The site on this target, a Bet v I/Major latex protein domain-containing protein from Sporadotrichida, poses a problem of mixed chemistry. A helix and its neighboring loops present small nonpolar patches among acidic and basic side chains, so a binder must cover the patches while accommodating the charges. We start from a helical minibinder of 68 residues. All structures and binding effects described here come from calculation, and none was measured at the bench.

Target sequence: MVELHRQGSTVPVSCHQVESSVLPIALEKAWGLFKSLQLEKVVPGKVSATSFTSGGPGQLDSVIEITYTDGAKWVLRINELSELNHSVGYQVLTTEPSHSVTSILGQILLKSVSDEGHTFVEWITDFSNDADATVVTDQKYKKLEFFAELKKNLSSQ

Starting binder, the initial lead: QSLEERFELSAFAHRRFLRYMRENPEEARPHLADYRALLEEQAREFHRASPEYEPRFREFFEELRRLQ

Structure prediction before any mutation:
Amino acid sequence: MVELHRQGSTVPVSCHQVESSVLPIALEKAWGLFKSLQLEKVVPGKVSATSFTSGGPGQLDSVIEITYTDGAKWVLRINELSELNHSVGYQVLTTEPSHSVTSILGQILLKSVSDEGHTFVEWITDFSNDADATVVTDQKYKKLEFFAELKKNLSSQ
Amino acid sequence: QSLEERFELSAFAHRRFLRYMRENPEEARPHLADYRALLEEQAREFHRASPEYEPRFREFFEELRRLQ
């Protein structure tokens, strides 16, 4: 469910957030980086570890804990996985530091940019209507930081 | 969720943006106005709840100024 709302803030917020980037790598290589959500393999400077507490990579309904280098922890359940569409989706179960938002759903979708064999990445987040500007904005900058770090890592290879 | 817990979450988010800007100044530039508005609104909100929180936002404003 996607709704616009402004709860307790004069800063505009959206219940549906999209951050995107174009990566200078082929679609299947990019998909390999994203599909299991093992982000420490992608951006080790910002994610220090991931661990499956239930299931495993490539498995629907798996639960993964992501530990960030700044001490944050995010526990996600994988609720969508399509090799055909290069899409992985998840539900946020718990976070540290904790928030009071009822529902946060995410999706990472990849598409080929045929002109140069690059990959377009959309990172979509849908919030319940009780999300405040802090949580929405934090999610935005987390993804921008991720893309910036990933591009730096790809350039040094 | 207590006022202090809300502040700690807010402070965590502000440290993340300021780190992002420090490490990626050109990429961050289009987001600066929206971030400043958020920081100002949150500082006002916490001040209204308890005036002792205003000085705790000063560090974020000073860092933002140094990065501009």

## Step 1: Phe12→His

Phe12, on the binder's first helix, rests against the target's Asp70, Ala72 and Pro97. Histidine here is predicted to weaken binding severely. The variant has no reliable docked position, so the reason is an inference: a smaller, polar ring probably covers the alanine and proline poorly.

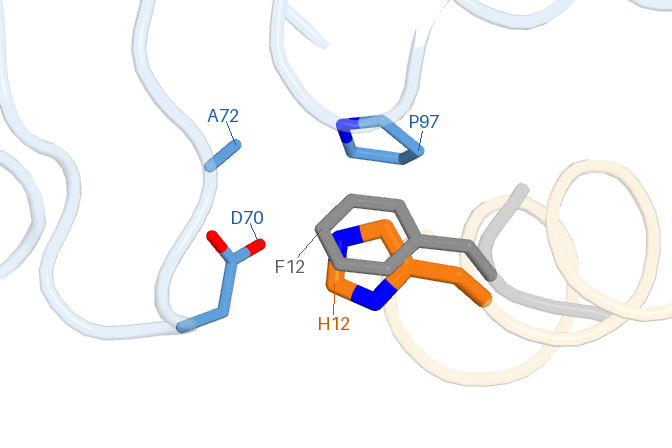
Phe12→His laid onto the earlier design's pose, with the old side chain gray, the new one orange, and target Asp70, Ala72 and Pro97 blue. These views use one predicted model apiece and draw its polar contacts as dashes; the description keeps to bonds found in a majority of the models.

## Step 2: Glu41→Thr

On the binder's second helix, Glu41 hydrogen-bonds to target Thr10. The calculation is essentially indifferent to threonine, and the lead stays. The shorter side chain only grazes target Thr10 and Val11, suggesting that the hydrogen bond contributes little.

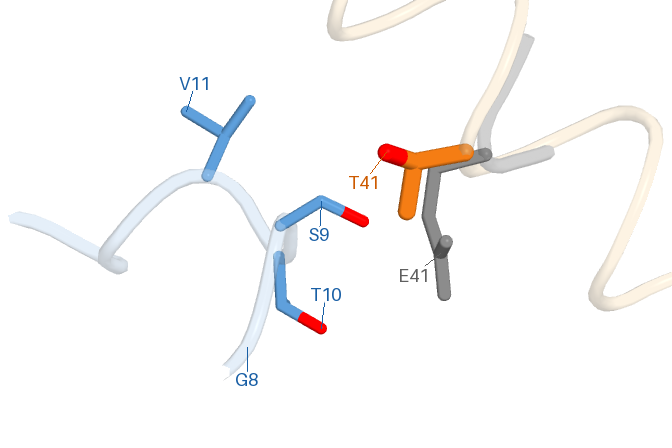
Glu41→Thr beside target Ser9, Thr10 and Val11.

## Step 3: Phe17→Lys

The binder's Phe17, on the first helix, lies against target Tyr141. With lysine, the design is predicted to bind worse. Lys17 reaches both Thr137 and Tyr141, but binder Asn24 loses its hydrogen bond to Lys152 and binder Leu38 leaves Thr137. A flexible, charged chain is probably a poor substitute for a ring here.

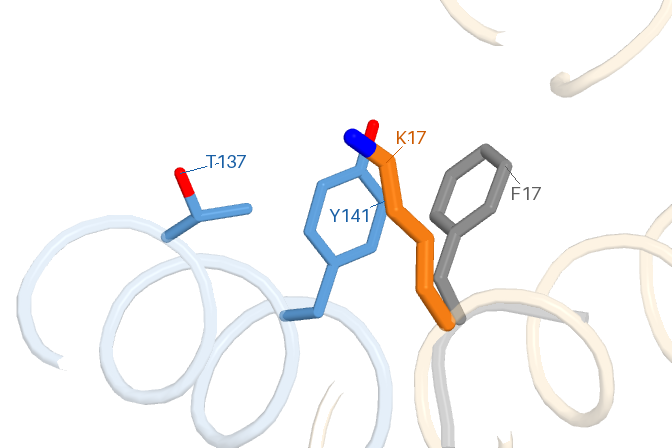
Phe17→Lys with target Thr137 and Tyr141.

## Step 4: Arg16→Trp

Arg16 of the first helix forms salt bridges with target Asp70 and Asp138, while lying against the like-charged Lys142. Tryptophan is strongly disfavored by the calculation. No convincing complex emerges, presumably because a bulky neutral ring cannot compensate the aspartates' charge.

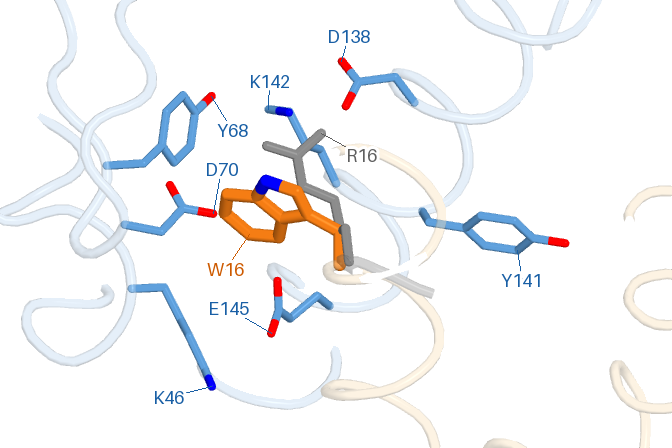
Arg16→Trp among target residues including Asp70, Asp138 and Lys142.

## Step 5: Phe17→Trp

This replacement enlarges the binder ring that meets target Tyr141. It is computed to be unfavorable. Trp17 touches Thr134, Thr137, Asp138 and Tyr141 and hydrogen-bonds to Asp138, but binder Arg16 loses its salt bridge to Asp138, and Arg19 its bridge to Asp70. The added bulk seems to gain contacts at the expense of its neighbors.

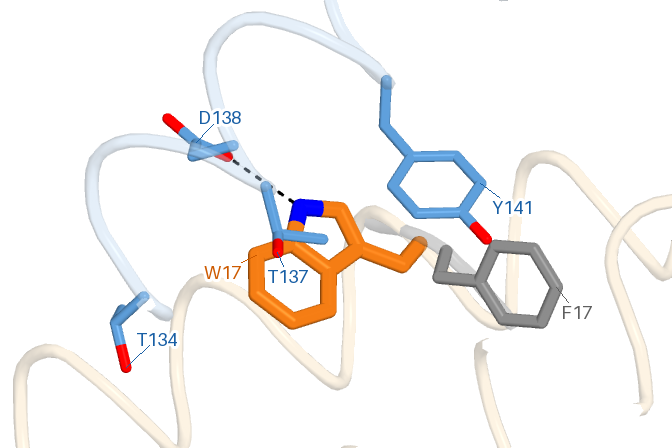
Phe17→Trp with target Thr134, Thr137, Asp138 and Tyr141.

## Step 6: His31→Phe

His31, on the binder's second helix, leans on target Leu144. The phenylalanine variant is predicted to bind far more weakly, and its placement becomes uncertain. Phenylalanine would ordinarily suit a leucine partner, so the contacts do not explain this result.

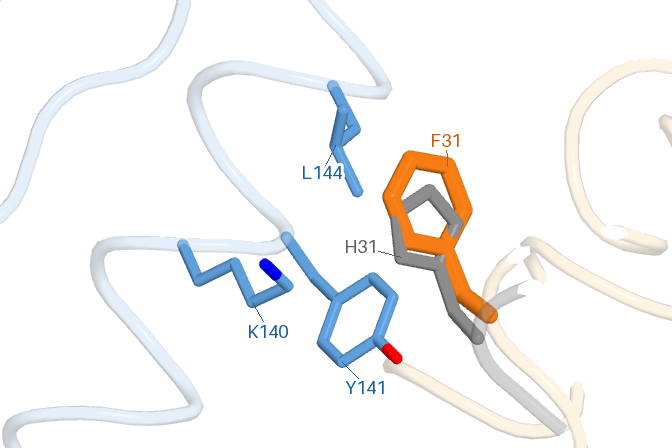
His31→Phe near target Lys140, Tyr141 and Leu144.

## Step 7: Ser10→Gln

Ser10, on the binder's first helix, makes only glancing contact with target Thr134. Glutamine is computed to be highly unfavorable. Yet it both packs against Thr134 and hydrogen-bonds to it. The longer chain may crowd this spot, but the contacts themselves reveal no penalty.

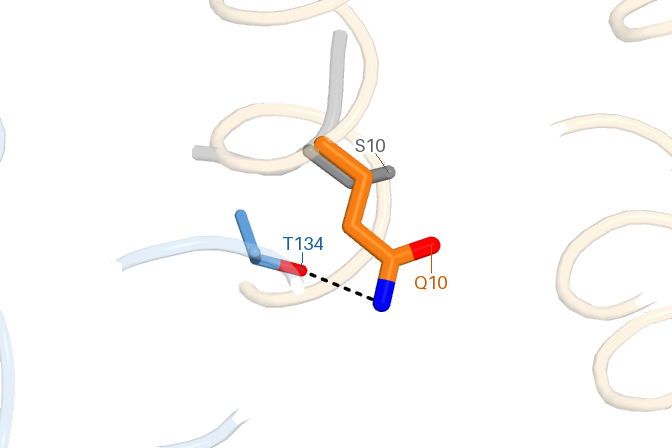
Ser10→Gln beside target Thr134.

## Step 8: His31→Arg

Here arginine replaces the binder histidine that touches target Leu144. Predicted binding is about unchanged, and the lead keeps histidine. Arg31 preserves the leucine contact despite approaching the like-charged Lys140, and binder Tyr20 picks up Tyr141. Given the phenylalanine result, this position may need a polar group more than a ring.

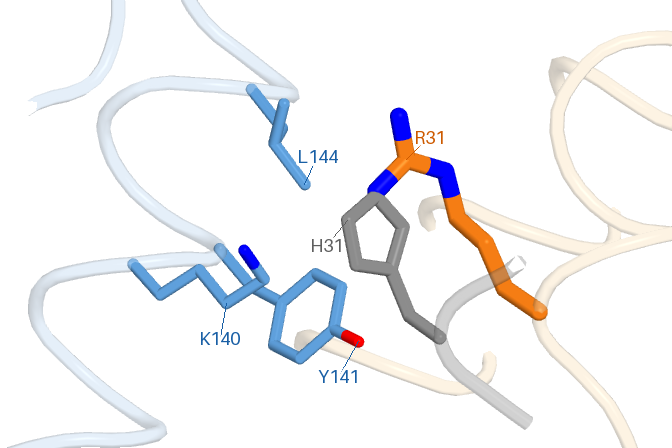
His31→Arg near target Lys140, Tyr141 and Leu144.

## Step 9: Gln42→Glu

From the second helix, binder Gln42 hydrogen-bonds to target Thr134. The calculation strongly disfavors glutamate. Glu42 retains that bond and adds one to the threonine's backbone, while binder Arg19 sits close to the like-charged Lys46. Since the side chain's shape hardly changes, the cost may lie in partly burying a negative charge.

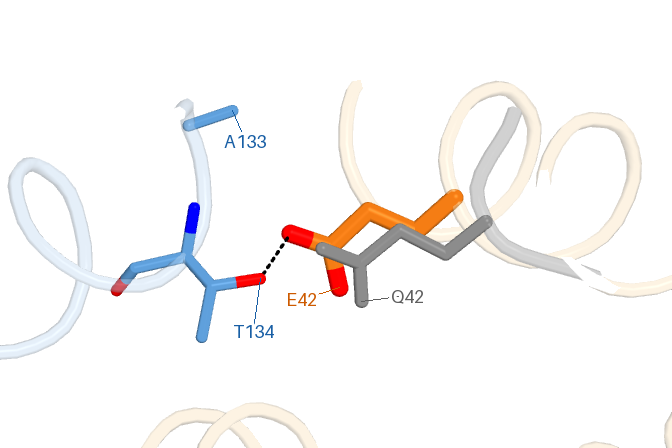
Gln42→Glu with target Ala133 and Thr134.

## Step 10: Glu23→Lys

Glu23, at the end of the binder's first helix, pairs with target Lys46 and bonds to Lys152 through its backbone, but also lies near the acidic Glu145 and Glu149. Reversing its charge is predicted to weaken binding greatly, leaving no dependable pose. The pairing with Lys46 probably matters more than relief from the nearby acids.

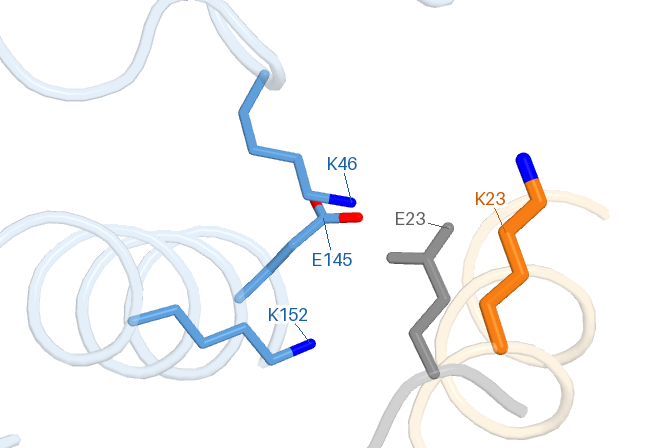
Glu23→Lys with target Lys46, Glu145 and Lys152.

## Step 11: Phe12→Val

A small, branched hydrocarbon replaces the binder ring covering target Asp70, Ala72 and Pro97. The design is predicted to bind much worse and cannot be docked with confidence. Nonpolar character alone seems insufficient, and valine probably lacks the reach to span this patch.

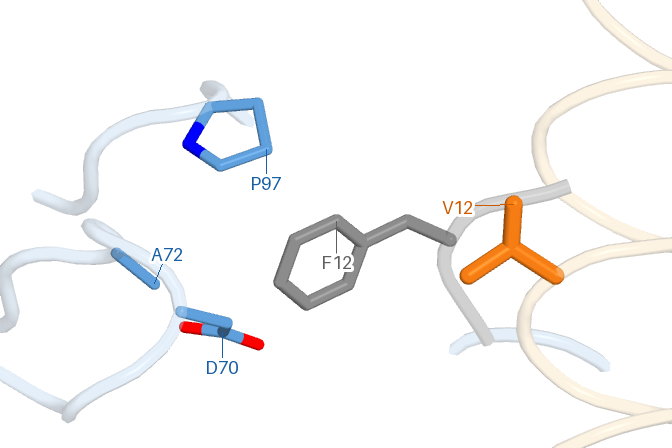
Phe12→Val with target Asp70, Ala72 and Pro97.

## Step 12: Gln1→Phe

Gln1, at the binder's N-terminus, hydrogen-bonds to the backbone of target Ser98. Phenylalanine is computed to be very unfavorable, with no well-defined complex. A large nonpolar ring may fit badly against this polar loop, although there is no trustworthy structure to show it.

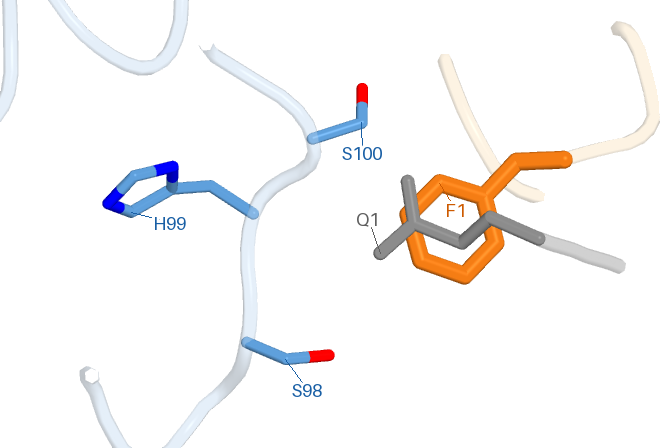
Gln1→Phe beside target Ser98, His99 and Ser100.

## Step 13: Asn24→Ser

Asn24, in the loop between the binder's first and second helices, hydrogen-bonds to target Lys152. Serine is predicted to strengthen binding, and this design becomes the current lead. The hydrogen bond survives, while binder Arg16 now packs against Asp138 and Tyr20 against Tyr141. A smaller side chain may let the first helix settle closer, despite bringing Arg19 near Lys46.

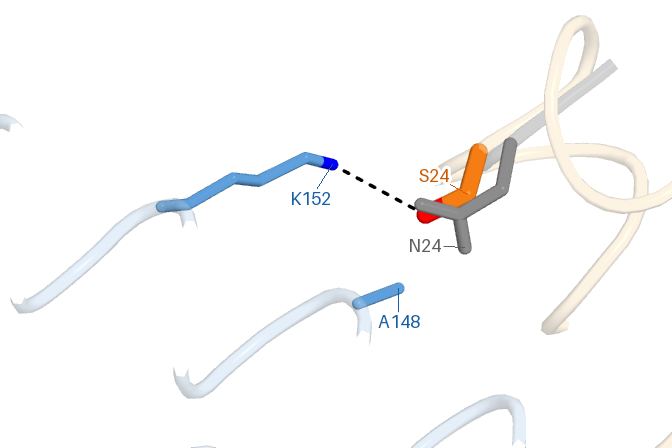
Asn24→Ser with target Ala148 and Lys152.

## Step 14: Ser24→Thr

This replacement adds a methyl group to the binder serine bonded to target Lys152. The result is predicted to bind more weakly, so serine stays. Thr24 contacts Ala148 instead, and binder Glu23 also loses its backbone bond to Lys152. The packing gained by Arg16 and Tyr20 disappears too, suggesting that the branched side chain shifts the loop.

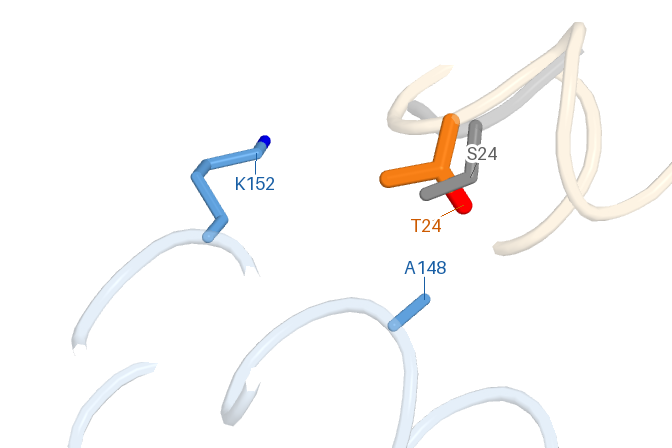
Ser24→Thr with target Ala148 and Lys152.

## Step 15: Glu41→Ala

In the current lead, binder Glu41 rests against target Ser9. Alanine makes no appreciable difference to predicted binding and is not adopted. It merely brushes target Thr10 and Val11, as threonine did, so this position appears peripheral.

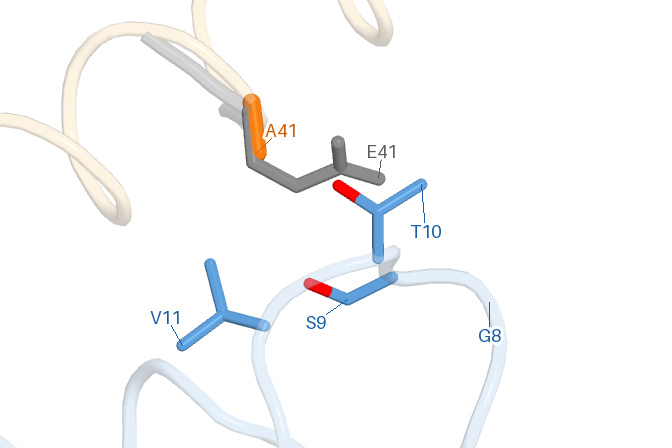
Glu41→Ala beside target Ser9, Thr10 and Val11.

## Step 16: Tyr20→Ile

Tyr20, on the binder's first helix, lies across target Tyr141, Leu144 and Glu145. Isoleucine is favored by the calculation and is carried forward. It keeps the Leu144 and Glu145 contacts but not Tyr141. Binder Arg19 moves away from Lys46, and Leu9 exchanges His99 for Thr134 and Val135. A compact nonpolar side chain may seat the helix more comfortably.

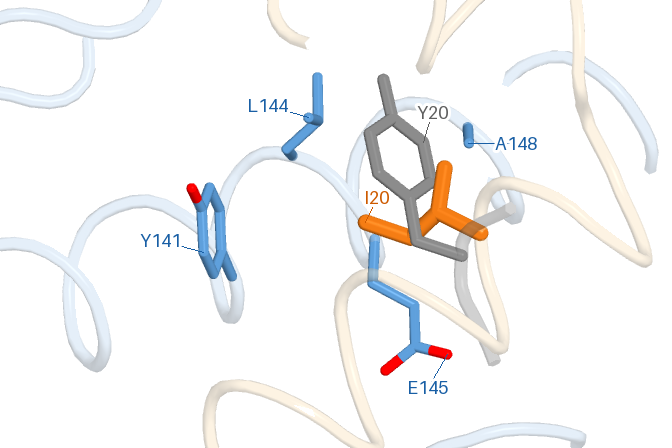
Tyr20→Ile with target Tyr141, Leu144, Glu145 and Ala148.

## Step 17: Phe12→Ile

Binder Phe12 still spans target Asp70, Ala72 and Pro97 in the current lead. With isoleucine, the design is predicted to bind worse, and phenylalanine stays. Ile12 reaches only Pro97, and binder Leu9 loses Val135 and Asp138. Together with histidine and valine, this points to a need for a broad, nonpolar face.

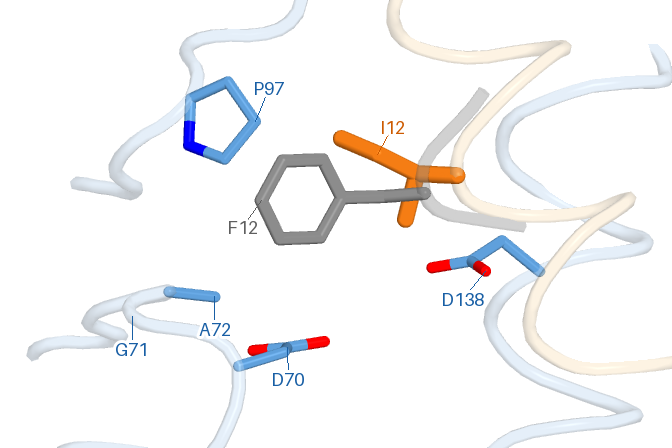
Phe12→Ile with target residues including Asp70, Ala72 and Pro97.

## Step 18: Leu38→Phe

Leu38, on the binder's second helix, touches target Thr137. The phenylalanine variant is predicted to bind more tightly and takes over as the current lead. Its ring covers Ala133 and Thr134 as well as Thr137, while binder Ile20 gains Tyr141 and Arg16 packs against Asp138 again. These small target residues probably leave room that leucine underfills.

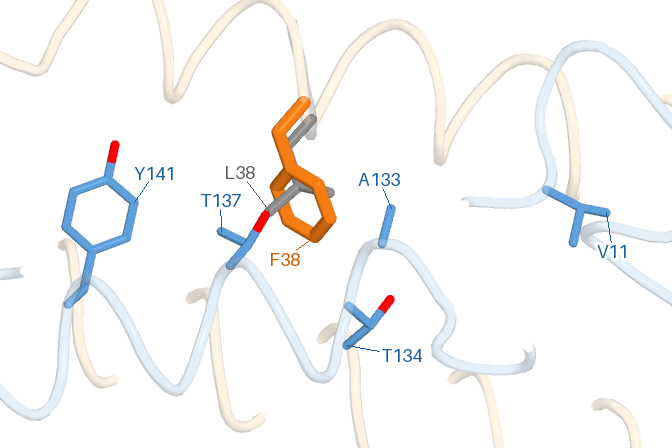
Leu38→Phe with target residues including Ala133, Thr134 and Thr137.

## Step 19: Gln1→Ala

Alanine removes the binder amide that bonds to the backbone of target Ser98. The computed effect is neutral, and glutamine is retained. Ala1 makes no lasting contact with the target. The hydrogen bond thus seems dispensable, and the earlier phenylalanine penalty more likely came from the ring itself.

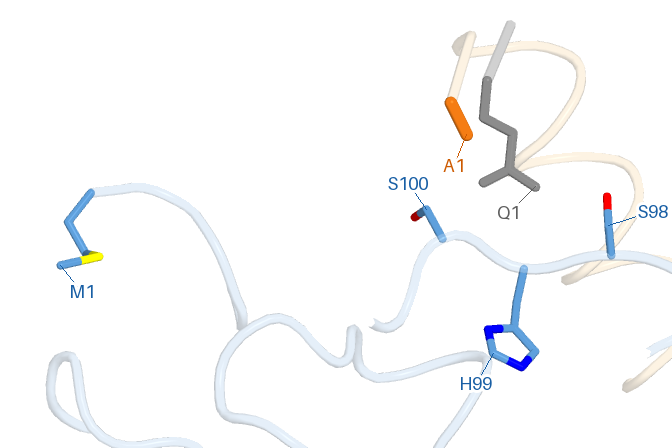
Gln1→Ala near target Ser98, His99 and Ser100.

## What the target asks of a binder

The best design carries Tyr20→Ile + Asn24→Ser + Leu38→Phe. It is predicted to bind far better than the starting binder, and its interface is modelled with confidence.

Final binder: QSLEERFELSAFAHRRFLRIMRESPEEARPHLADYRAFLEEQAREFHRASPEYEPRFREFFEELRRLQ

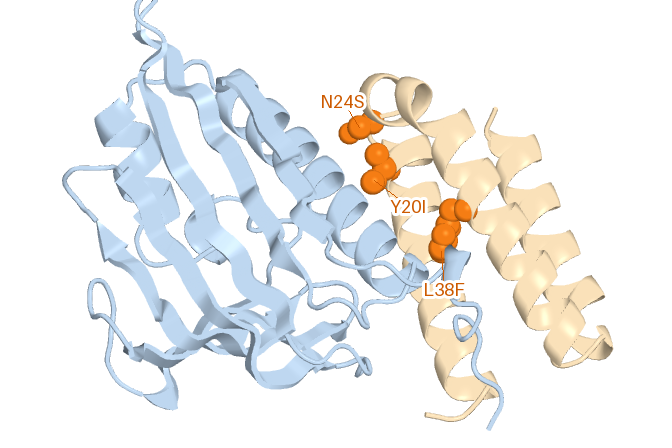
The whole final complex, with the target pale blue, the binder pale orange, and the side chains that differ from the start as orange spheres.

The predictions favor nonpolar side chains sized to each patch. On the binder, that means Phe12 against target Pro97 and Asp70, Phe17 against Tyr141, the compact Ile20 over Tyr141, Leu144 and Glu145, and Phe38 across Ala133, Thr134 and Thr137.

Around these, they favor matched charges and modest polar groups. Binder Arg16 pairs with target Asp70, Asp138 and Glu145, and Glu23 with Lys46. Arg19 adds salt bridges to Asp70 and Glu145, though it is never varied. The unbranched Ser24 bonds to Lys152, while the small Ser10 and neutral Gln42 bond to Thr134. Binder position 31 accepts histidine or arginine beside Leu144, and positions 1 and 41 tolerate alanine.

The calculations argue against shrinking Phe12, putting lysine or tryptophan at 17, and removing the charge at 16 or reversing it at 23. They also disfavor phenylalanine at 1 or 31, glutamine at 10, threonine at 24 and glutamate at 42. Extra hydrogen bonds are a poor guide here, since the replacements that add them at 10, 17 and 42 are all predicted to weaken binding.